Q: What surface of the target does this binder cover?

A: The target is a thioredoxin-dependent peroxiredoxin from Agaricomycetes. The binder, a nanobody, covers a lysine-bearing loop near the N-terminus, the neighbouring strand, the end of a helix and parts of the C-terminal region. Every structure and outcome here comes from computer prediction, with no laboratory measurement behind it.

Q: These are the starting sequences, numbered sequentially rather than by an antibody scheme.

Target: MARHPLIGQPAPPLSLPGADGETYTFTPGEKGVPVALFFYPKSGSFGCTKEACQFRDALAEKDLFKRTKVDIVGISSDAVDKQKEFVEKQKLTYPVLSDANGEARKAYHVGKGLFGLAETARVTFFVDSKGVVRDVLDTTVNYSAHVKFVTKWLDKLEAEDKKAAETPAAPAEGAAPATSAENAAAPEAPTA

Nanobody: QVQLVESGGGSVQPGESLRLSCQASGRIEDFNYVAWYRQAPGKQRELVARILYTGRTDYGDSAWGRFTISRDNTRNTVYLQMTSLNVEDTAVYYCNGLSSSPTRPWKPDDYWGRGTQVTVSS

Computed backbone of the complex, before any changes:
Amino acid sequence: MARHPLIGQPAPPLSLPGADGETYTFTPGEKGVPVALFFYPKSGSFGCTKEACQFRDALAEKDLFKRTKVDIVGISSDAVDKQKEFVEKQKLTYPVLSDANGEARKAYHVGKGLFGLAETARVTFFVDSKGVVRDVLDTTVNYSAHVKFVTKWLDKLEAEDKKAAETPAAPAEGAAPATSAENAAAPEAPTA
Amino acid sequence: QVQLVESGGGSVQPGESLRLSCQASGRIEDFNYVAWYRQAPGKQRELVARILYTGRTDYGDSAWGRFTISRDNTRNTVYLQMTSLNVEDTAVYYCNGLSSSPTRPWKPDDYWGRGTQVTVSS
């Protein structure tokens, strides 16, 4: 079976409106934490509701999700107002972003779901703390497989990080640049 | 209201060593990462070293092979051990911590110390 073309590649940057009305502009991995991006067919459907709630519950209840600091991001082609209703009704605790114009689906090579009946297939991307896409799960019927997929990769990444921390770094290739948030002013540089 | 306080800067001769310390008023492991940046007069701020909450480390090109970043969670302190210093290492060194914002998760909180001067001269 052909591998998803992004596996092993940097996760593409995104700029999408969220259910809260804010625009989210980011590159997965820039915060130094792993990211699970899950594309889902339709806000409010049974499978999408179960999947979204499973991610919500994992963040609240599973030590692994807490200690890895994983970011969860949901993406669908629904308009912002539909996503807002979904987020509020299901009390989701993570960003849900609207890809109504299809830019995220194009950048992430996500096709149509349900044999063309949905604009967005059910696809989850696991991105490591350096912003590299490690694996992709594309399965529509087994909506519970996506949280298990993320759980498996968080375990694997944690084991990799433990080994790396035990062996002090030789020069590391491809370190992600540090991200500066605009909300905290850096001190002024001194003049000579 | 987390504060980061640098110490350990000073004046040294080329080839000597210094250890910088960055002490947090809160838990150091609550940051996604803690980093050392530096800025020489007339230059842009550049990454020196970064340690993630996982213990993984990243180094900027100028620091690679000469500097070591480490963390002591019980003292809430991140260290930068600098060896084989040269005049080009003269700069203000800043401690930086980045953490997730609980109310705006895609606008992380970015904390900076006031900096500590390192001067390498004959």
């Amino acid at each position: 079976m052909a591998r998803h073309p992004l596996i092993g590649q940097p996760a593409p940057p995104l700029s999408l409106p969220g259910a809260d009305g804010e625009t989210y502009t980011f590159t997965p991995g820039e915060k130094g934490v792993p990211v699970a991006l899950f594309f889902y067919p339709k806000s409010g459907s049974f499978g999408c509701t179960k999947e979204a709630c499973q991610f919500r519950d994992a963040l609240a209840e599973k030590d692994l999700f807490k200690r890895t600091k994983v970011d969860i991001v949901g993406i669908s082609s629904d308009a912002v107002d539909k996503q807002k209703e979904f987020v509020e009704k299901q009390k989701l605790t993570y960003p849900v972003l609207s890809d109504a114009n299809g830019e995220a689906r194009k950048a992430y090579h996500v096709g149509k779901g349900l044999f063309g009946l949905a604009e967005t297939a059910r696809v989850t991307f696991f991105v490591d703390s350096k912003g590299v896409v490690r694996d992709v799960l594309d399965t529509t019927v087994n909506y519970s497989a996506h949280v298990k997929f993320v759980t498996k990769w968080l375990d694997k990444l944690e084991a990799e990080d433990k080994k790396a921390a035990e062996t002090p770094a030789a020069p590391a290739e491809g370190a992600a640049p540090a991200t500066s948030a605009e909300n905290a002013a850096a001190p002024e540089a001194p003049t000579a | 209201q987390v504060q980061l306080v640098e110490s350990g800067g000073g004046s040294v001769q080329p080839g000597e060593s210094l250890r910088l310390s960055c002490q947090a008023s809160g838990r150091i492991e609550d940051f996604n990462y803690v980093a050392w940046y530096r800025q020489a007069p007339g230059k842009q701020r550049e990454l020196v070293a970064r340690i993630l909450y996982t213990g993984r480390t990243d180094y900027g090109d100028s620091a690679w092979g000469r500097f070591t970043i480490s963390r002591d969670n019980t003292r809430n302190t991140v260290y930068l051990q600098m060896t084989s210093l040269n005049v080009e290492d003269t700069a203000v060194y800043y401690c930086n911590g980045l953490s997730s914002s609980p109310t705006r998760p895609w606008k992380p909180d970015d904390y900076w110390g006031r900096g500590t001067q390192v001067t390498v001269s004959s």

True or false: N32Q+R50F+W106I would cost the nanobody some binding.

A: True, a large loss is predicted. In the parent sequence, CDR1's N32 hydrogen-bonds to the backbone of target K31, CDR3's W106 rests against target Y24 and P95, and CDR2's R50 has no steady partner. The variant cannot be placed reliably, and no single mutation can be blamed.

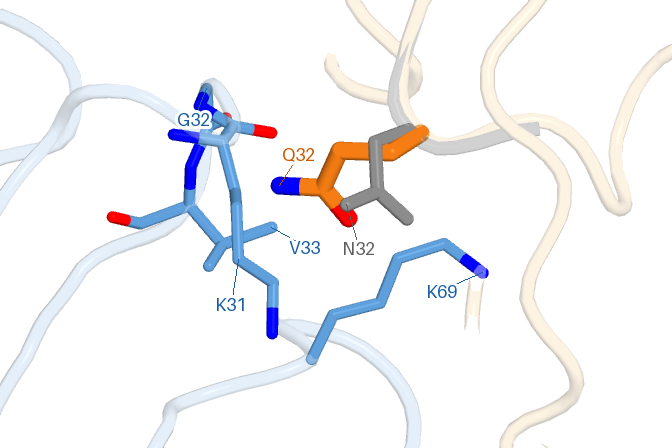
N32Q is overlaid on the earlier pose near target K31, V33 and K69, with the old side chain gray, the new one orange and target residues blue. Here and below, any dashes link polar atoms that lie close in one sampled model; only those that persist from model to model count as bonds in the text.

Q: Is N32I+Y59M+W106M likely to gain or lose affinity?

A: Likely neither. I32 gives up the hydrogen bond, and CDR2's M59 only grazes the target's tail. Flexible M106 finds nonpolar company in target F26, V73 and P95. The binder shifts, its R56 trading a salt bridge with target D161 for a hydrogen bond to S129. Gains may offset losses, and the parent sequence stays.

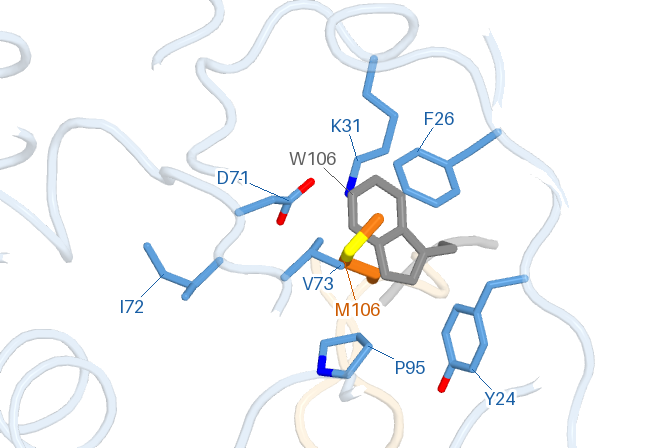
W106M is shown with target Y24, F26, V73 and P95.

Q: Should R50K+P108D+D110Q bind worse than the parent sequence?

A: No, the prediction is about the same. CDR3's D108 adds a salt bridge to target K31, but binder P105 loses its backbone hydrogen bond to that lysine, perhaps cancelling the benefit. Positions 50 and 110 lack steady contacts before and after. Nothing is carried forward.

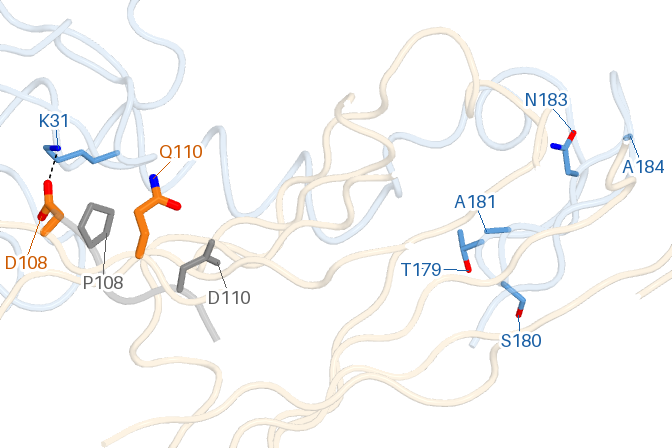
P108D and D110Q are shown with target K31 and tail residues including T179 and S180.

Q: True or false: Y53V would cost binding.

A: True, binding is predicted to fall. CDR2's Y53 lies against target T68 and K69 and hydrogen-bonds to the T68 backbone. Valine, short and without a hydroxyl, keeps only the K69 contact.

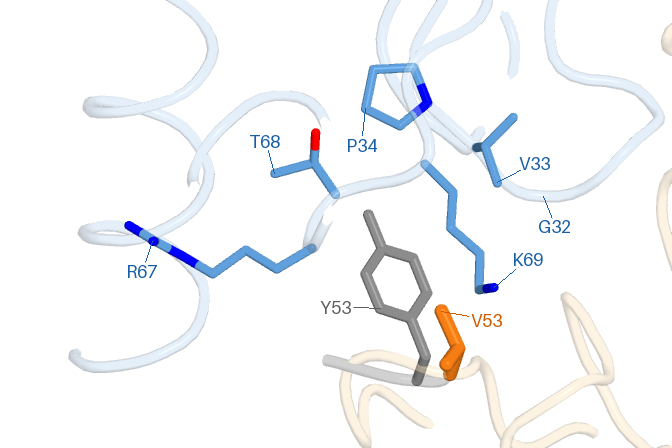
Y53V is shown with target T68 and K69.

Q: Does Y33I+S99D+D110E gain or lose affinity?

A: It likely gains, and becomes the parent sequence. CDR1's I33 keeps the tyrosine's contact with target G32 but leaves K31. In CDR3, D99 has no steady partner and E110 reaches target P187. The binder resettles, forming hydrogen bonds from its N32 to target K69, S100 to K31, and K107 to the T25 backbone. These may explain the gain, though no mutation earns individual credit.

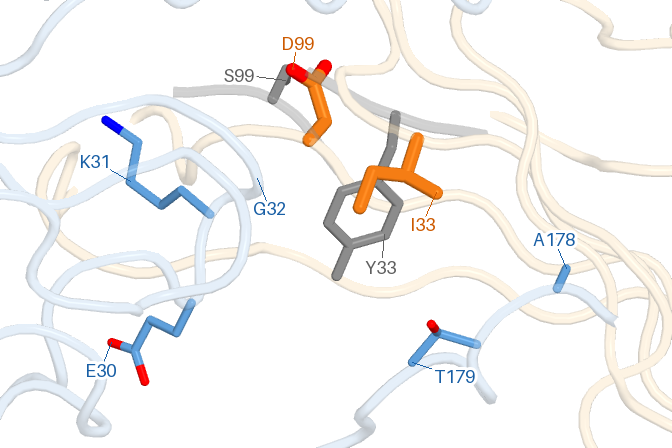
Y33I and S99D are shown with target E30, K31 and G32.

Q: Should P108N bind worse?

A: No, it is predicted to bind better and is carried forward. Proline sits against target E30 and K31 but cannot donate a hydrogen bond. Asparagine stays against K31 and bonds to its backbone, which plausibly outweighs binder I33 slipping away from target G32.

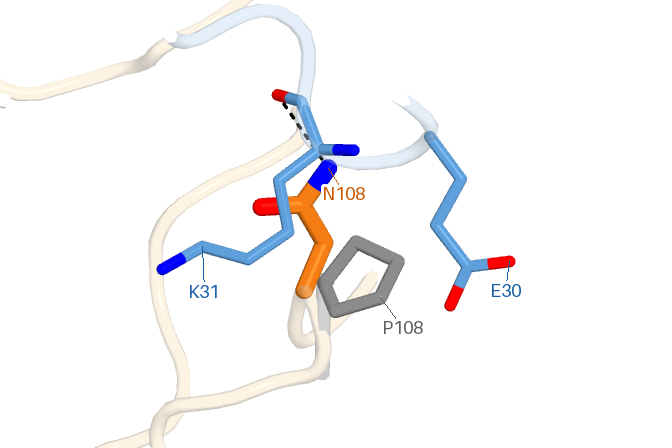
P108N is shown with target E30 and K31.

Q: True or false: N32W+W106V+K107Q would cost binding.

A: True, the predicted loss is large, with no dependable pose. The mutations replace N32's bond to target K69, W106's ring against target Y24 and F26, and K107's salt bridge with target E30. Any of these could matter.

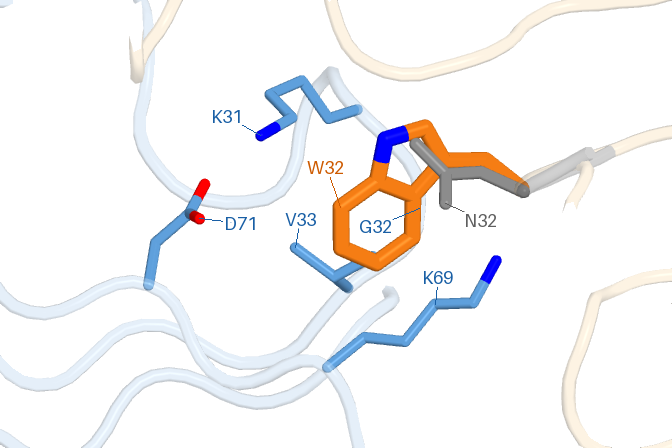
N32W is overlaid on the earlier pose near target K31, V33 and K69.

Q: Is R56K+Y59E+E110K likely to gain or lose affinity?

A: Likely to lose a great deal, and its placement is uncertain. Of these binder residues, only R56 has a steady contact, a salt bridge with target D161. Lysine keeps the charge but lacks arginine's broad bonding group; the other charge changes could also be responsible.

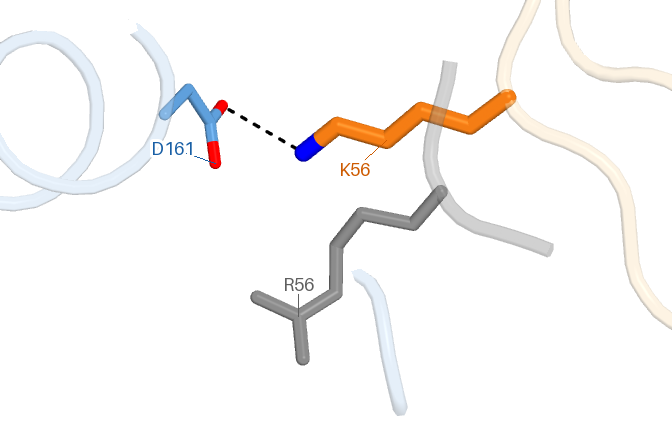
R56K is shown with target D161.

Q: Should L52V bind worse?

A: Yes, it is predicted to be worse. CDR2's L52 only brushes target G32 and S129, and valine brushes just G32. The pose moves and binder R56 loses its salt bridge with target D161, so the cost may be indirect.

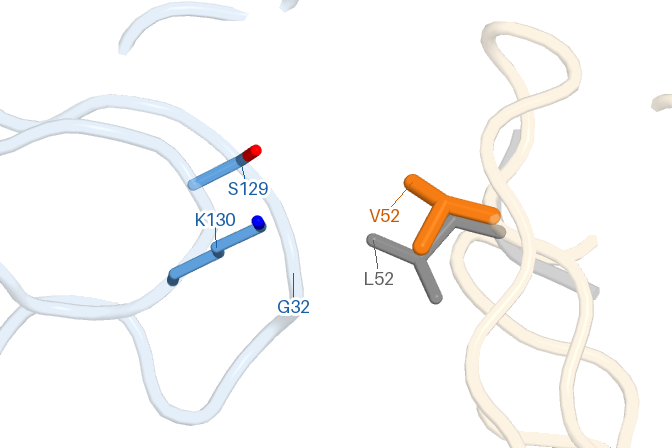
L52V is shown with target G32, S129 and K130.

Q: True or false: S100Y would cost binding.

A: True, and heavily in the prediction. CDR3's small S100 hydrogen-bonds to target K31. Tyrosine also has a hydroxyl, but its ring may not fit here, and no reliable pose emerges.

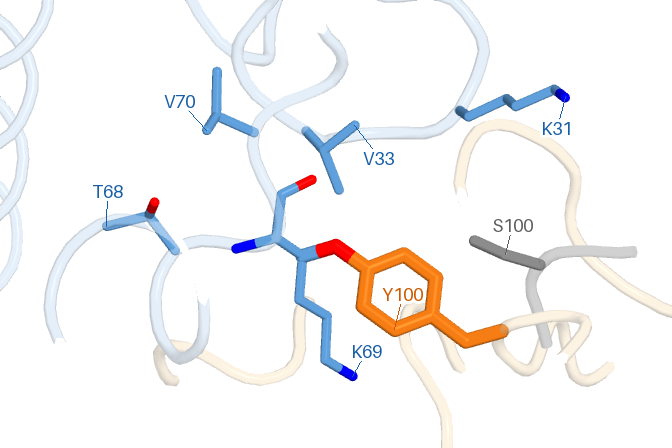
S100Y is shown with target K31, V33 and K69.

Q: Does Y53Q gain or lose affinity?

A: It likely loses a lot. Y53 now spans target V33, T68 and K69 while bonding to the T68 backbone. Glutamine keeps only the K69 contact, suggesting that polarity cannot substitute for the ring's reach and flat surface.

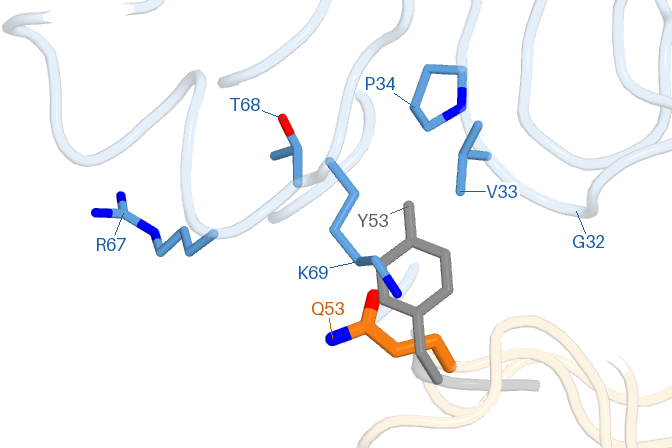
Y53Q is shown with target V33, T68 and K69.

Q: Should S100N bind worse?

A: No, it is expected to bind about the same. Asparagine preserves the hydrogen bond to target K31, so a compact polar side chain seems sufficient. The parent sequence keeps serine.

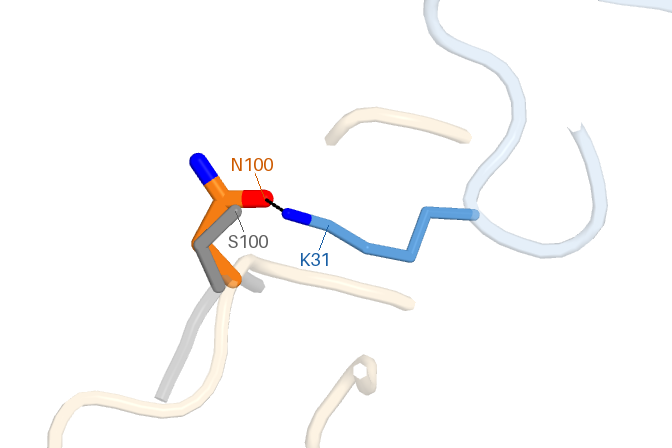
S100N is shown with target K31.

Q: True or false: L52D would cost binding.

A: False; predicted binding holds, though the mutation is not kept. Aspartate has no steady target contact, so leucine's light touch appears dispensable. Contacts at this position do not explain why valine fares worse.

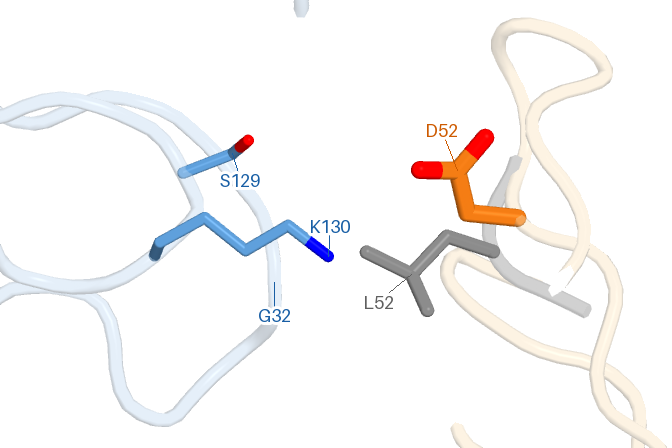
L52D is shown with target G32, S129 and K130.

Q: Is N32V likely to gain or lose affinity?

A: Likely to lose it sharply, leaving no trustworthy pose. N32 rests on target V33 and bonds to K69, a bond valine's side chain cannot make. Isoleucine was tolerated earlier, but alongside other mutations and before that bond formed, so the need for asparagine may depend on context.

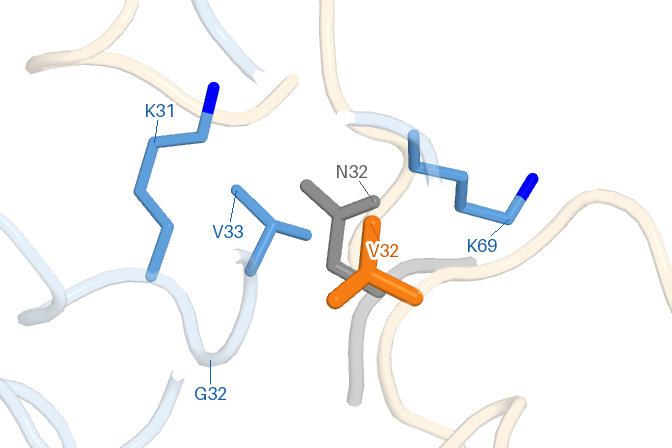
N32V is shown with target V33 and K69.

Q: Should E110T bind worse?

A: No, about the same is predicted. E110 no longer touches the target steadily in the parent sequence, and neither does threonine, so this charge seems unnecessary. Glutamate stays.

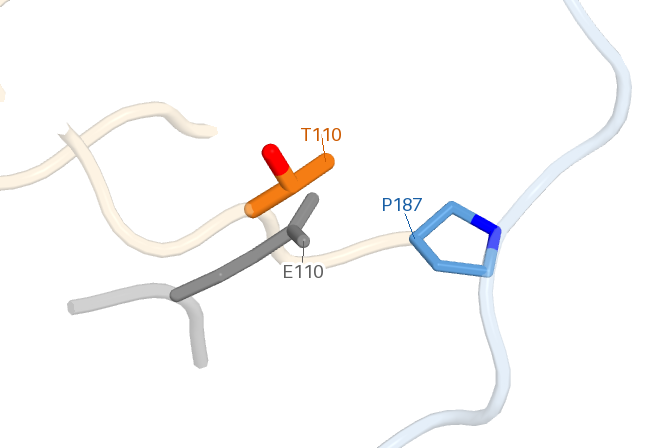
E110T is shown with target P187.

Q: True or false: E29W+D30Q+Y53Q would cost binding.

A: True, a loss is predicted. In CDR1, W29 loses a faint contact with target K69, while Q30 keeps the backbone hydrogen bond to it. Q53 bonds to K69 but leaves target V33 and T68. Binder D99 gains a salt bridge with K69, which may help explain why the loss is smaller than with Y53Q alone.

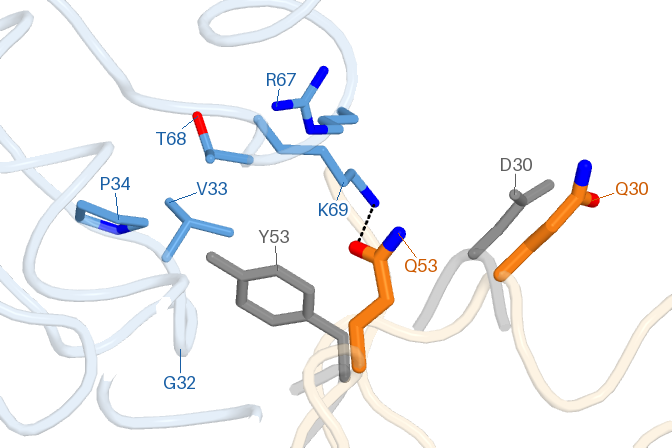
Y53Q and D30Q are shown with target V33, T68 and K69.

Q: Does N108D gain or lose affinity?

A: It likely loses substantially, with no credible placement. Aspartate matches asparagine's size but cannot donate a side-chain hydrogen bond to the backbone of target K31, and nearby target E30 may repel it. D108 was tolerated earlier, but in a different sequence, where it replaced proline and had no such bond to lose.

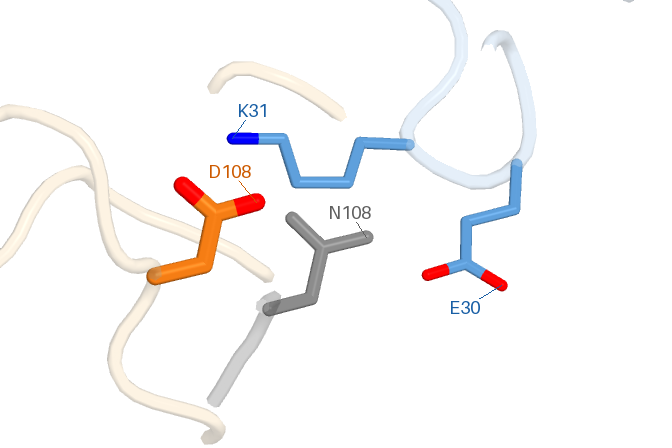
N108D is shown with target E30 and K31.

Q: Should R50H+W106R+K107R bind worse?

A: Yes, far worse by prediction, and the pose is unresolved. R50 has no steady contact to lose, and R107 keeps the charge that pairs with target E30. R106 puts a charge where tryptophan meets target Y24 and F26, a plausible cause that this combination cannot isolate.

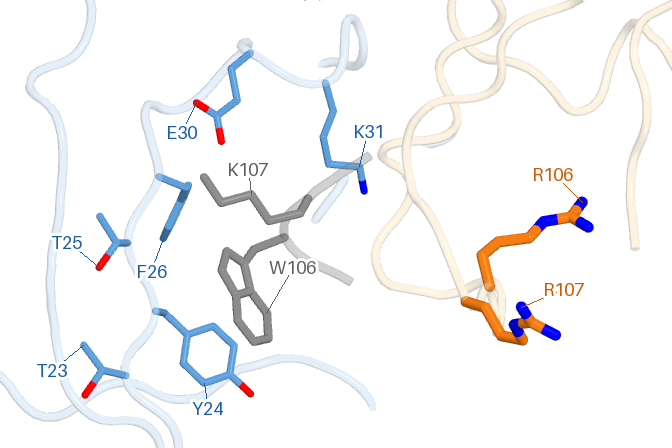
W106R and K107R are overlaid on the earlier pose near target Y24, T25, F26 and E30.

Q: Which design comes out best overall?

A: The one carrying Y33I+S99D+P108N+D110E. It is predicted to bind better than the start, with moderate confidence in its interface.

Final sequence: QVQLVESGGGSVQPGESLRLSCQASGRIEDFNIVAWYRQAPGKQRELVARILYTGRTDYGDSAWGRFTISRDNTRNTVYLQMTSLNVEDTAVYYCNGLDSSPTRPWKNDEYWGRGTQVTVSS

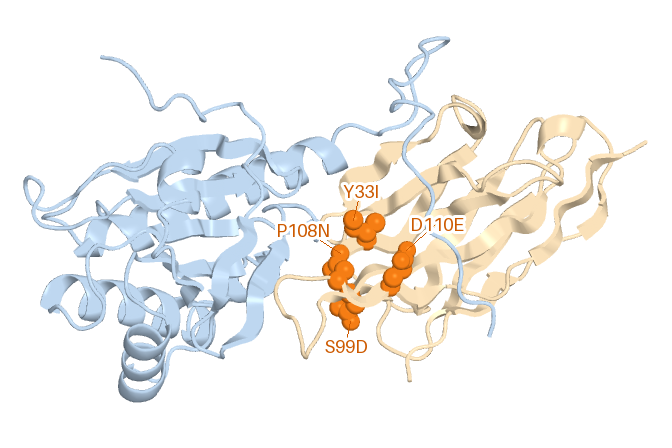
The final complex shows the target in pale blue, the binder in pale orange and side chains that differ from the start as orange spheres.

Q: What does this target want from a binder?

A: The predictions favor compact polar groups around target K31: serine or asparagine at binder position 100 and asparagine at 108, alongside the backbone bond from P105. They favor binder N32 and Y53 against target V33, T68 and K69.

Less certainly, since these were only changed in combinations, they favor tryptophan or perhaps methionine at 106 near target F26, lysine at 107 for target E30, and arginine at 56 for target D161. Position 110 appears tolerant, and 52 accepts aspartate.

In this design, the predictions argue against valine at 32 or 52, valine or glutamine at 53, a bulky ring at 100, and aspartate at 108.